The starting design is a 63-residue minibinder directed at a Panacea domain-containing protein from Treponema. It rests against the target with three helices and an N-terminal loop.

Target: MNAMTIAKYVINKCTLENCPVSNLQLQKILYYIQVAFLKELKYPCFDDPIEAWKFGPVVRSVYYEYSIFGGIPIERIYENIENCVSEKHKKIIDKVINQKKNLPPWALVSDTHEPGKAWSRTYNSQGSSAEIPMEDMRLYG

Starting design: SIFAGLTDEQTRIVLERGLQRLREELGFDFAKDFDKESEDRLKVPENAYAAFVANEAAKMRAQ

One side of the interface centers on the target's I68, F69 and I72, where a helix runs into a loop. The binder's F3, L15, Y49 and V53 gather here. On the other side, the binder's F34 sits among the target's L24, W53, F55 and Y63, with binder D35 alongside. All the structures and effects described here are computed rather than measured.

The first design, L15->I, is predicted to bind far worse. In the binder's first helix, L15 lies against the target's I68 and F69, but the variant has no reliable pose. Isoleucine branches closer to the backbone, which may suit this spot less well.

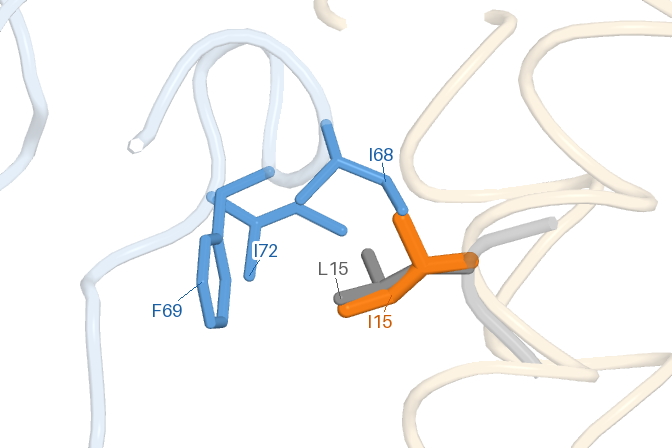
L15->I near target I68, F69 and I72, with the old side chain in gray, the new one in orange and the target in blue. Each close-up shows one of several predicted models, with close polar atoms joined by dashes; a bond that most other predictions lack is treated as absent in the text.

With L15->W, predicted affinity also drops sharply, and again no convincing pose emerges. Tryptophan may be too bulky for the space beside the target's I68 and F69. The starting design stays in place.

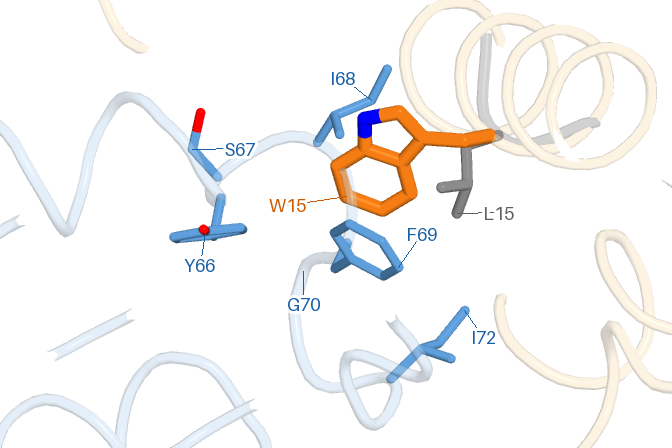
L15->W laid onto the earlier pose, near target S67, I68, F69 and I72.

F3->L raises predicted affinity and becomes the best design so far. In the binder's N-terminal loop, leucine keeps phenylalanine's contacts with the target's F69 and I72 and gives up the one with E75. Farther away, binder E39 gains contact with target V109, and binder E46 with target G71, so the benefit may come from a small shift in seating.

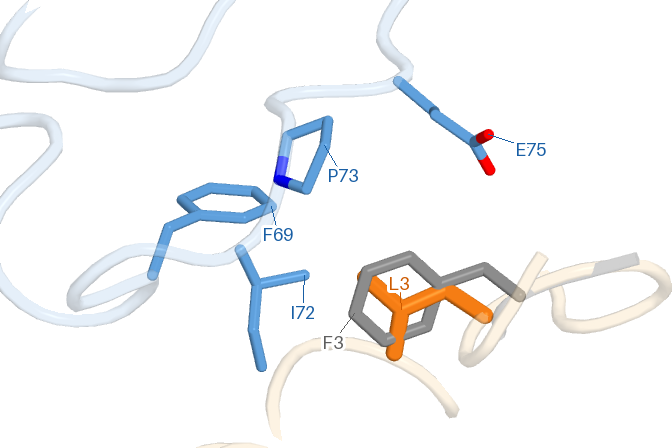
F3->L beside target F69, I72, P73 and E75.

F30->I with E39->Q is expected to make a much poorer binder. F30, in the binder's second helix, rests on target G70 and hydrogen-bonds through its backbone to target Y63. E39, in the third helix, lies against target W106 and V109. The variant's placement is uncertain, and the loss of the ring can't be separated from the loss of the charge.

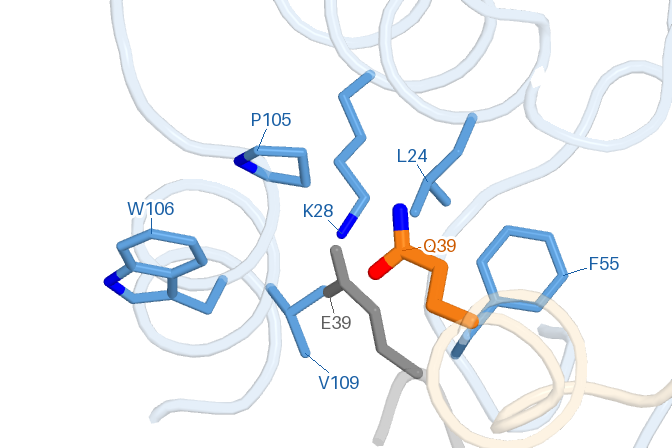
E39->Q laid onto the earlier pose, near target F55, W106 and V109.

With E37->N, modelled binding comes out far weaker than for the best design so far, and no dependable pose is found. E37 sits in a binder loop and only grazes the target's K54 and F55, so its contacts don't explain the drop. An attraction between its negative charge and K54 is one possibility.

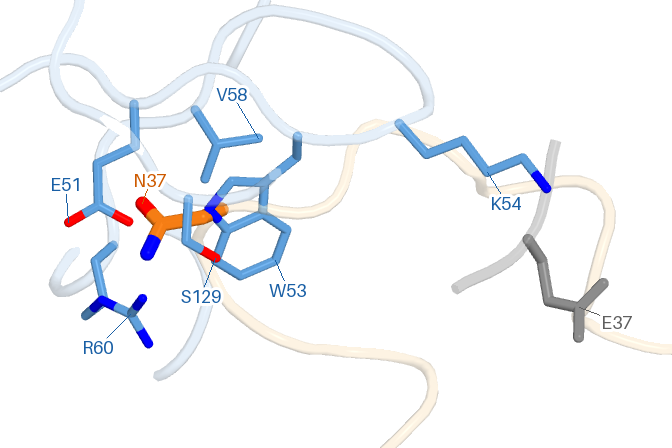
E37->N laid onto the earlier pose, near target W53, K54 and R60.

The variant with E37->Y and V53->R is predicted to bind far worse, and it too lacks a clear pose. It removes the same glutamate and puts a long, charged side chain where binder V53 meets the target's hydrophobic I72. Either could be responsible.

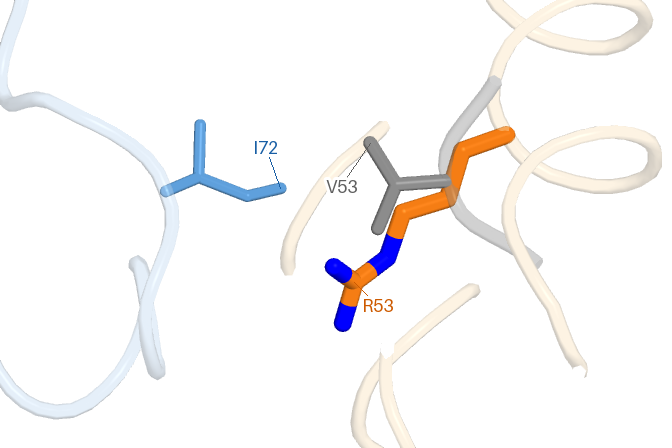
V53->R beside target I72.

Predicted affinity falls steeply with F34->D. The binder's F34 nestles among the target's W53, F55 and Y63, and the variant can't be placed with confidence. A short, charged aspartate would leave these rings uncovered and be costly to bury.

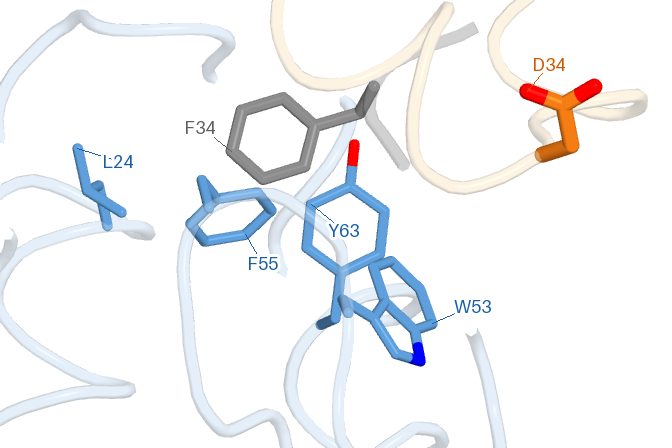
F34->D laid onto the earlier pose, among target L24, W53, F55 and Y63.

Together, D35->E and P45->A raise predicted affinity, and both are carried forward. At binder position 35, glutamate keeps the contact with target W53 and the hydrogen bond to S128, loses the bond to S129, and reaches K54, bonding to its backbone. Neither proline nor alanine at binder position 45 has lasting contact with the target. Elsewhere, binder E37's backbone bonds to target K54 and binder E46 bonds to target W106, while binder E39 leaves target V109.

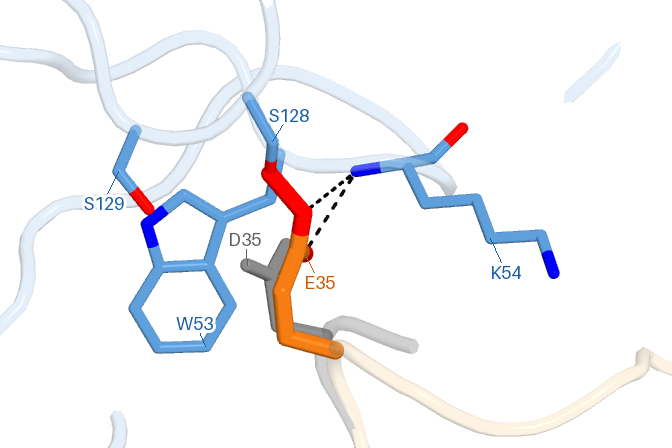
D35->E beside target W53, K54, S128 and S129.

K43->R with E46->Q is expected to make a weaker binder. In the binder's third helix, arginine lies against target W106 as lysine did. Glutamine still touches target G71 but loses glutamate's hydrogen bond to W106. A carboxylate is a good acceptor for tryptophan's ring NH, so that loss is a plausible cause, though neither substitution is tested alone.

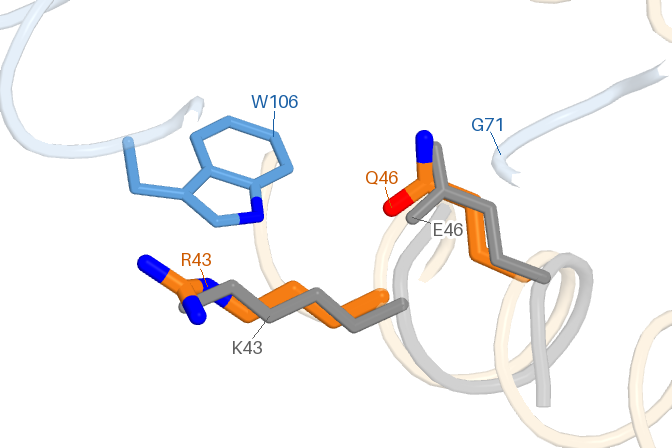
E46->Q and K43->R beside target G71 and W106.

With E35->D, predicted binding comes out stronger, giving a new best design so far. The restored aspartate keeps the contact with target W53 and the hydrogen bonds to S128 and the K54 backbone, though it no longer lies against K54.

This design differs from the F3->L design only by P45->A, so the alanine earns the credit for the improvement between them. Proline lacks a backbone NH, and replacing it may steady the third helix next to binder E46.

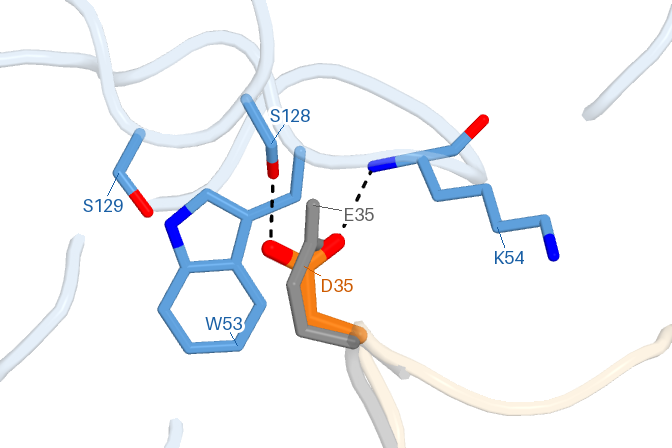
E35->D beside target W53, K54, S128 and S129.

The F30->M variant is predicted to bind far worse. Methionine keeps both the backbone hydrogen bond to target Y63 and the contact with target G70, so the contacts offer no explanation. A flat, rigid ring may cover the glycine or support the binder's fold better than a flexible chain does.

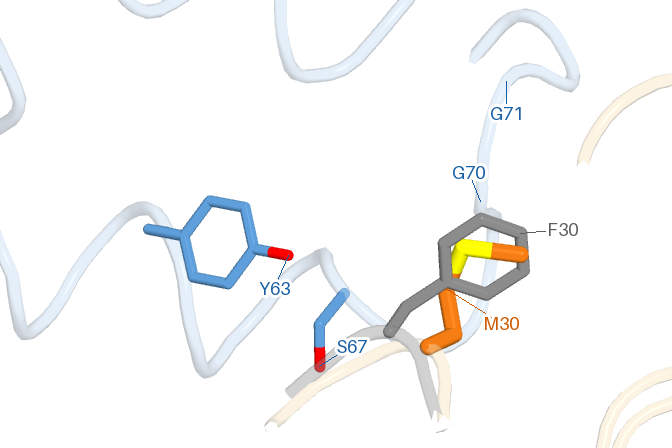
F30->M beside target Y63, S67, G70 and G71.

With L3->F, predicted affinity holds about level. Phenylalanine touches the target's F69 and I72 and regains E75, while binder I2 picks up I72. Leucine stays, but its earlier advantage evidently depends on the rest of the design.

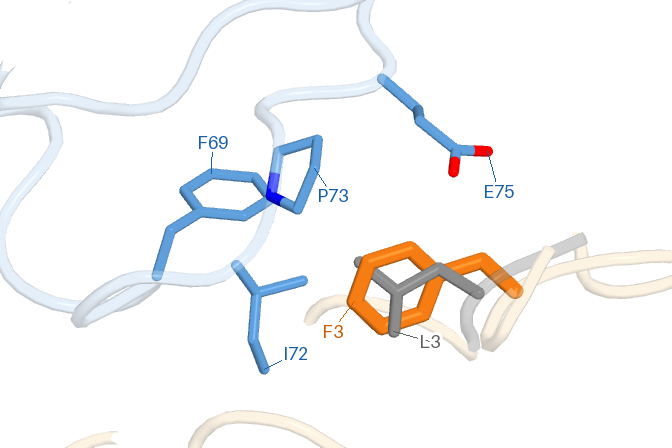
L3->F beside target F69, I72, P73 and E75.

L3->F with A50->E also leaves predicted affinity near that of the best design so far. Phenylalanine again meets the target's F69 and I72, and binder I2 again touches I72. Glutamate at binder position 50 leans on I72, which alanine only brushed. Since L3->F alone is neutral, this extra contact seems to add little.

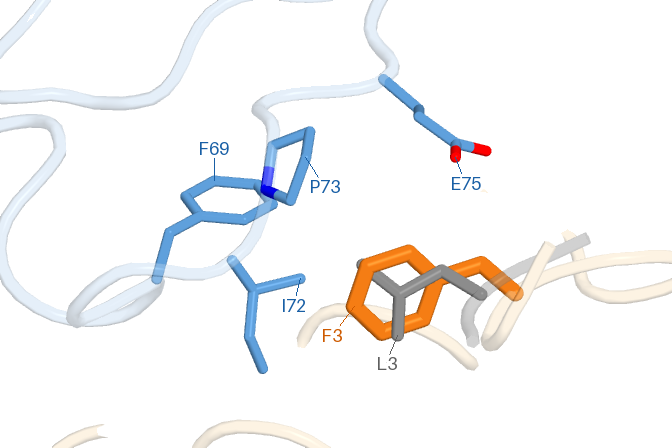
L3->F, from the design that also carries A50->E, beside target F69, I72 and E75.

L15->I with D35->S is expected to make a poorer binder. This time isoleucine holds a pose against the target's I68 and F69, so it isn't always fatal to the fit. Serine stays on target W53 but loses the hydrogen bonds to S128 and the K54 backbone, perhaps because it is too short.

Binder F30 gains contact with target S67, but binder L3 loses target F69 and I72, and binder E46 no longer rests on target W106. Either substitution could contribute.

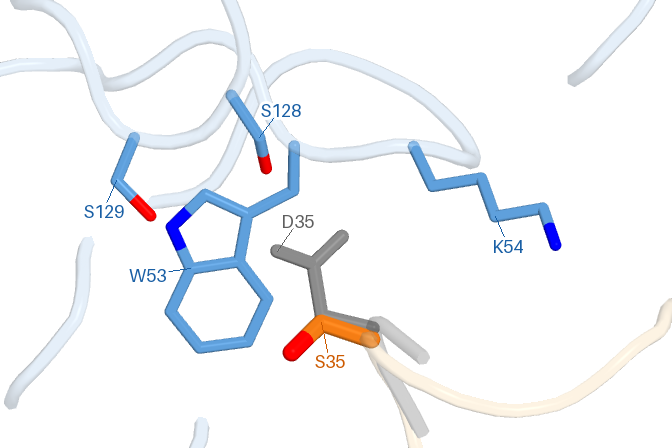
D35->S beside target W53, K54, S128 and S129.

With K43->V and Y49->F, modelled binding comes out about equal to the best design so far. Valine doesn't keep lysine's contact with target W106, and binder E46 stops resting on that ring too. Phenylalanine loses tyrosine's contact and hydrogen bond with target I68 but still covers F69, G70 and I72. This suggests that the ring matters more than the hydroxyl at binder position 49.

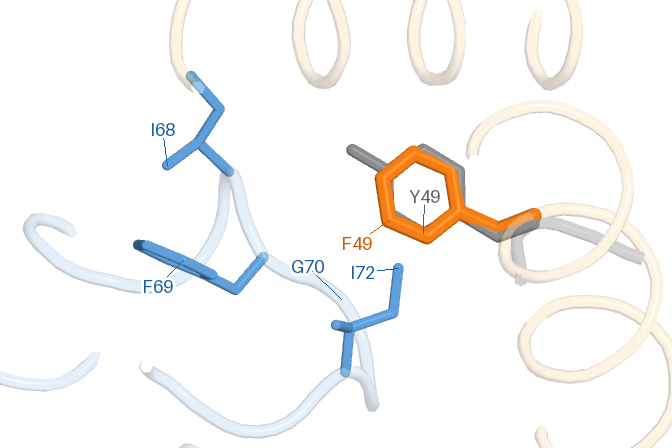
Y49->F beside target I68, F69, G70 and I72.

The R12->Q variant is predicted to bind about as well. In the binder's first helix, arginine has no persistent contact, and glutamine only skims the target's I68 and R76. The position appears to be peripheral.

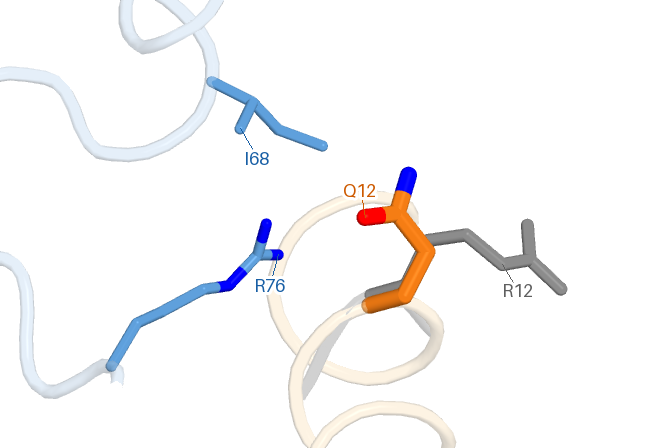
R12->Q near target I68 and R76.

Predicted affinity decreases greatly with F34->W and A50->I. Tryptophan keeps the target's W53, F55 and Y63 and adds L24, while isoleucine, like alanine, hardly reaches target I72. Binder I2 gains I72, but binder E46 no longer rests on target W106, nor binder Y49 on target I68. The larger ring may push the binder out of position, although A50->I could share the blame.

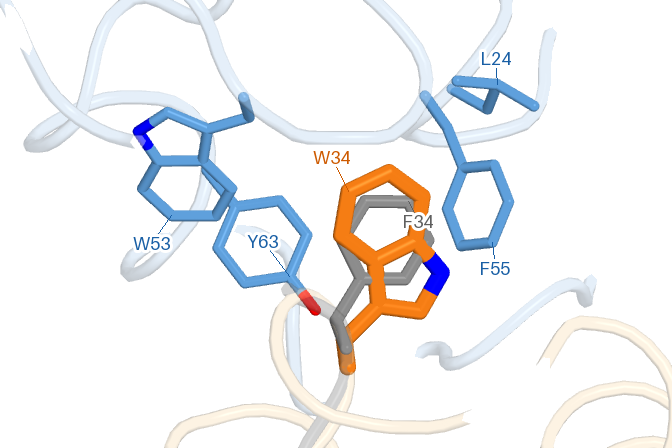
F34->W among target L24, W53, F55 and Y63.

L19->F with F34->L keeps predicted affinity about where it was. Phenylalanine at binder position 19 meets target I68 just as leucine did. Leucine at position 34 touches all three target rings plus L24, suggesting that a nonaromatic hydrophobic side chain can serve here. Binder D35 gains a hydrogen bond to target S129, while binder L3 loses target I72.

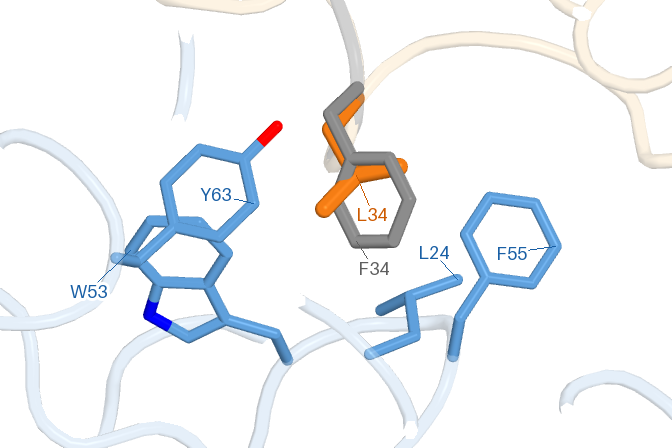
F34->L among target L24, W53, F55 and Y63.

The best design overall is the one reached with E35->D. It differs from the start only by F3->L and P45->A, has a confidently modelled interface, and is predicted to bind far better.

Final design: SILAGLTDEQTRIVLERGLQRLREELGFDFAKDFDKESEDRLKVAENAYAAFVANEAAKMRAQ

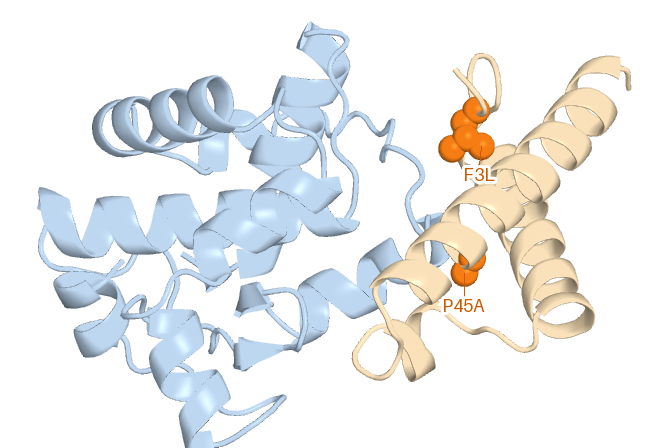
The final complex, with the target in pale blue, the binder in pale orange and the side chains that differ from the start as orange spheres.

For this target, the predictions favor hydrophobic cover on two patches. The target's I68, F69 and I72 are covered by leucine or phenylalanine at binder position 3, leucine at 15, a hydrophobic residue at 19, a ring at 49 and valine at 53. The target's W53, F55 and Y63 suit phenylalanine at binder position 34, with leucine tolerated alongside L19->F. Between the patches, binder position 30 does best as phenylalanine over target G70.

Around the edges, the predictions favor acidic binder residues: D35 bonding to the target's S128 and K54 backbone, E37 near K54 and, less certainly, E46 bonding to W106. Binder position 45 does better as alanine than as proline, even without touching the target.

They disfavor tryptophan or isoleucine at binder position 15, methionine at 30, aspartate at 34 and asparagine at 37. Tryptophan at 34 is also suspect, a reminder that touching more of the target doesn't necessarily improve predicted binding.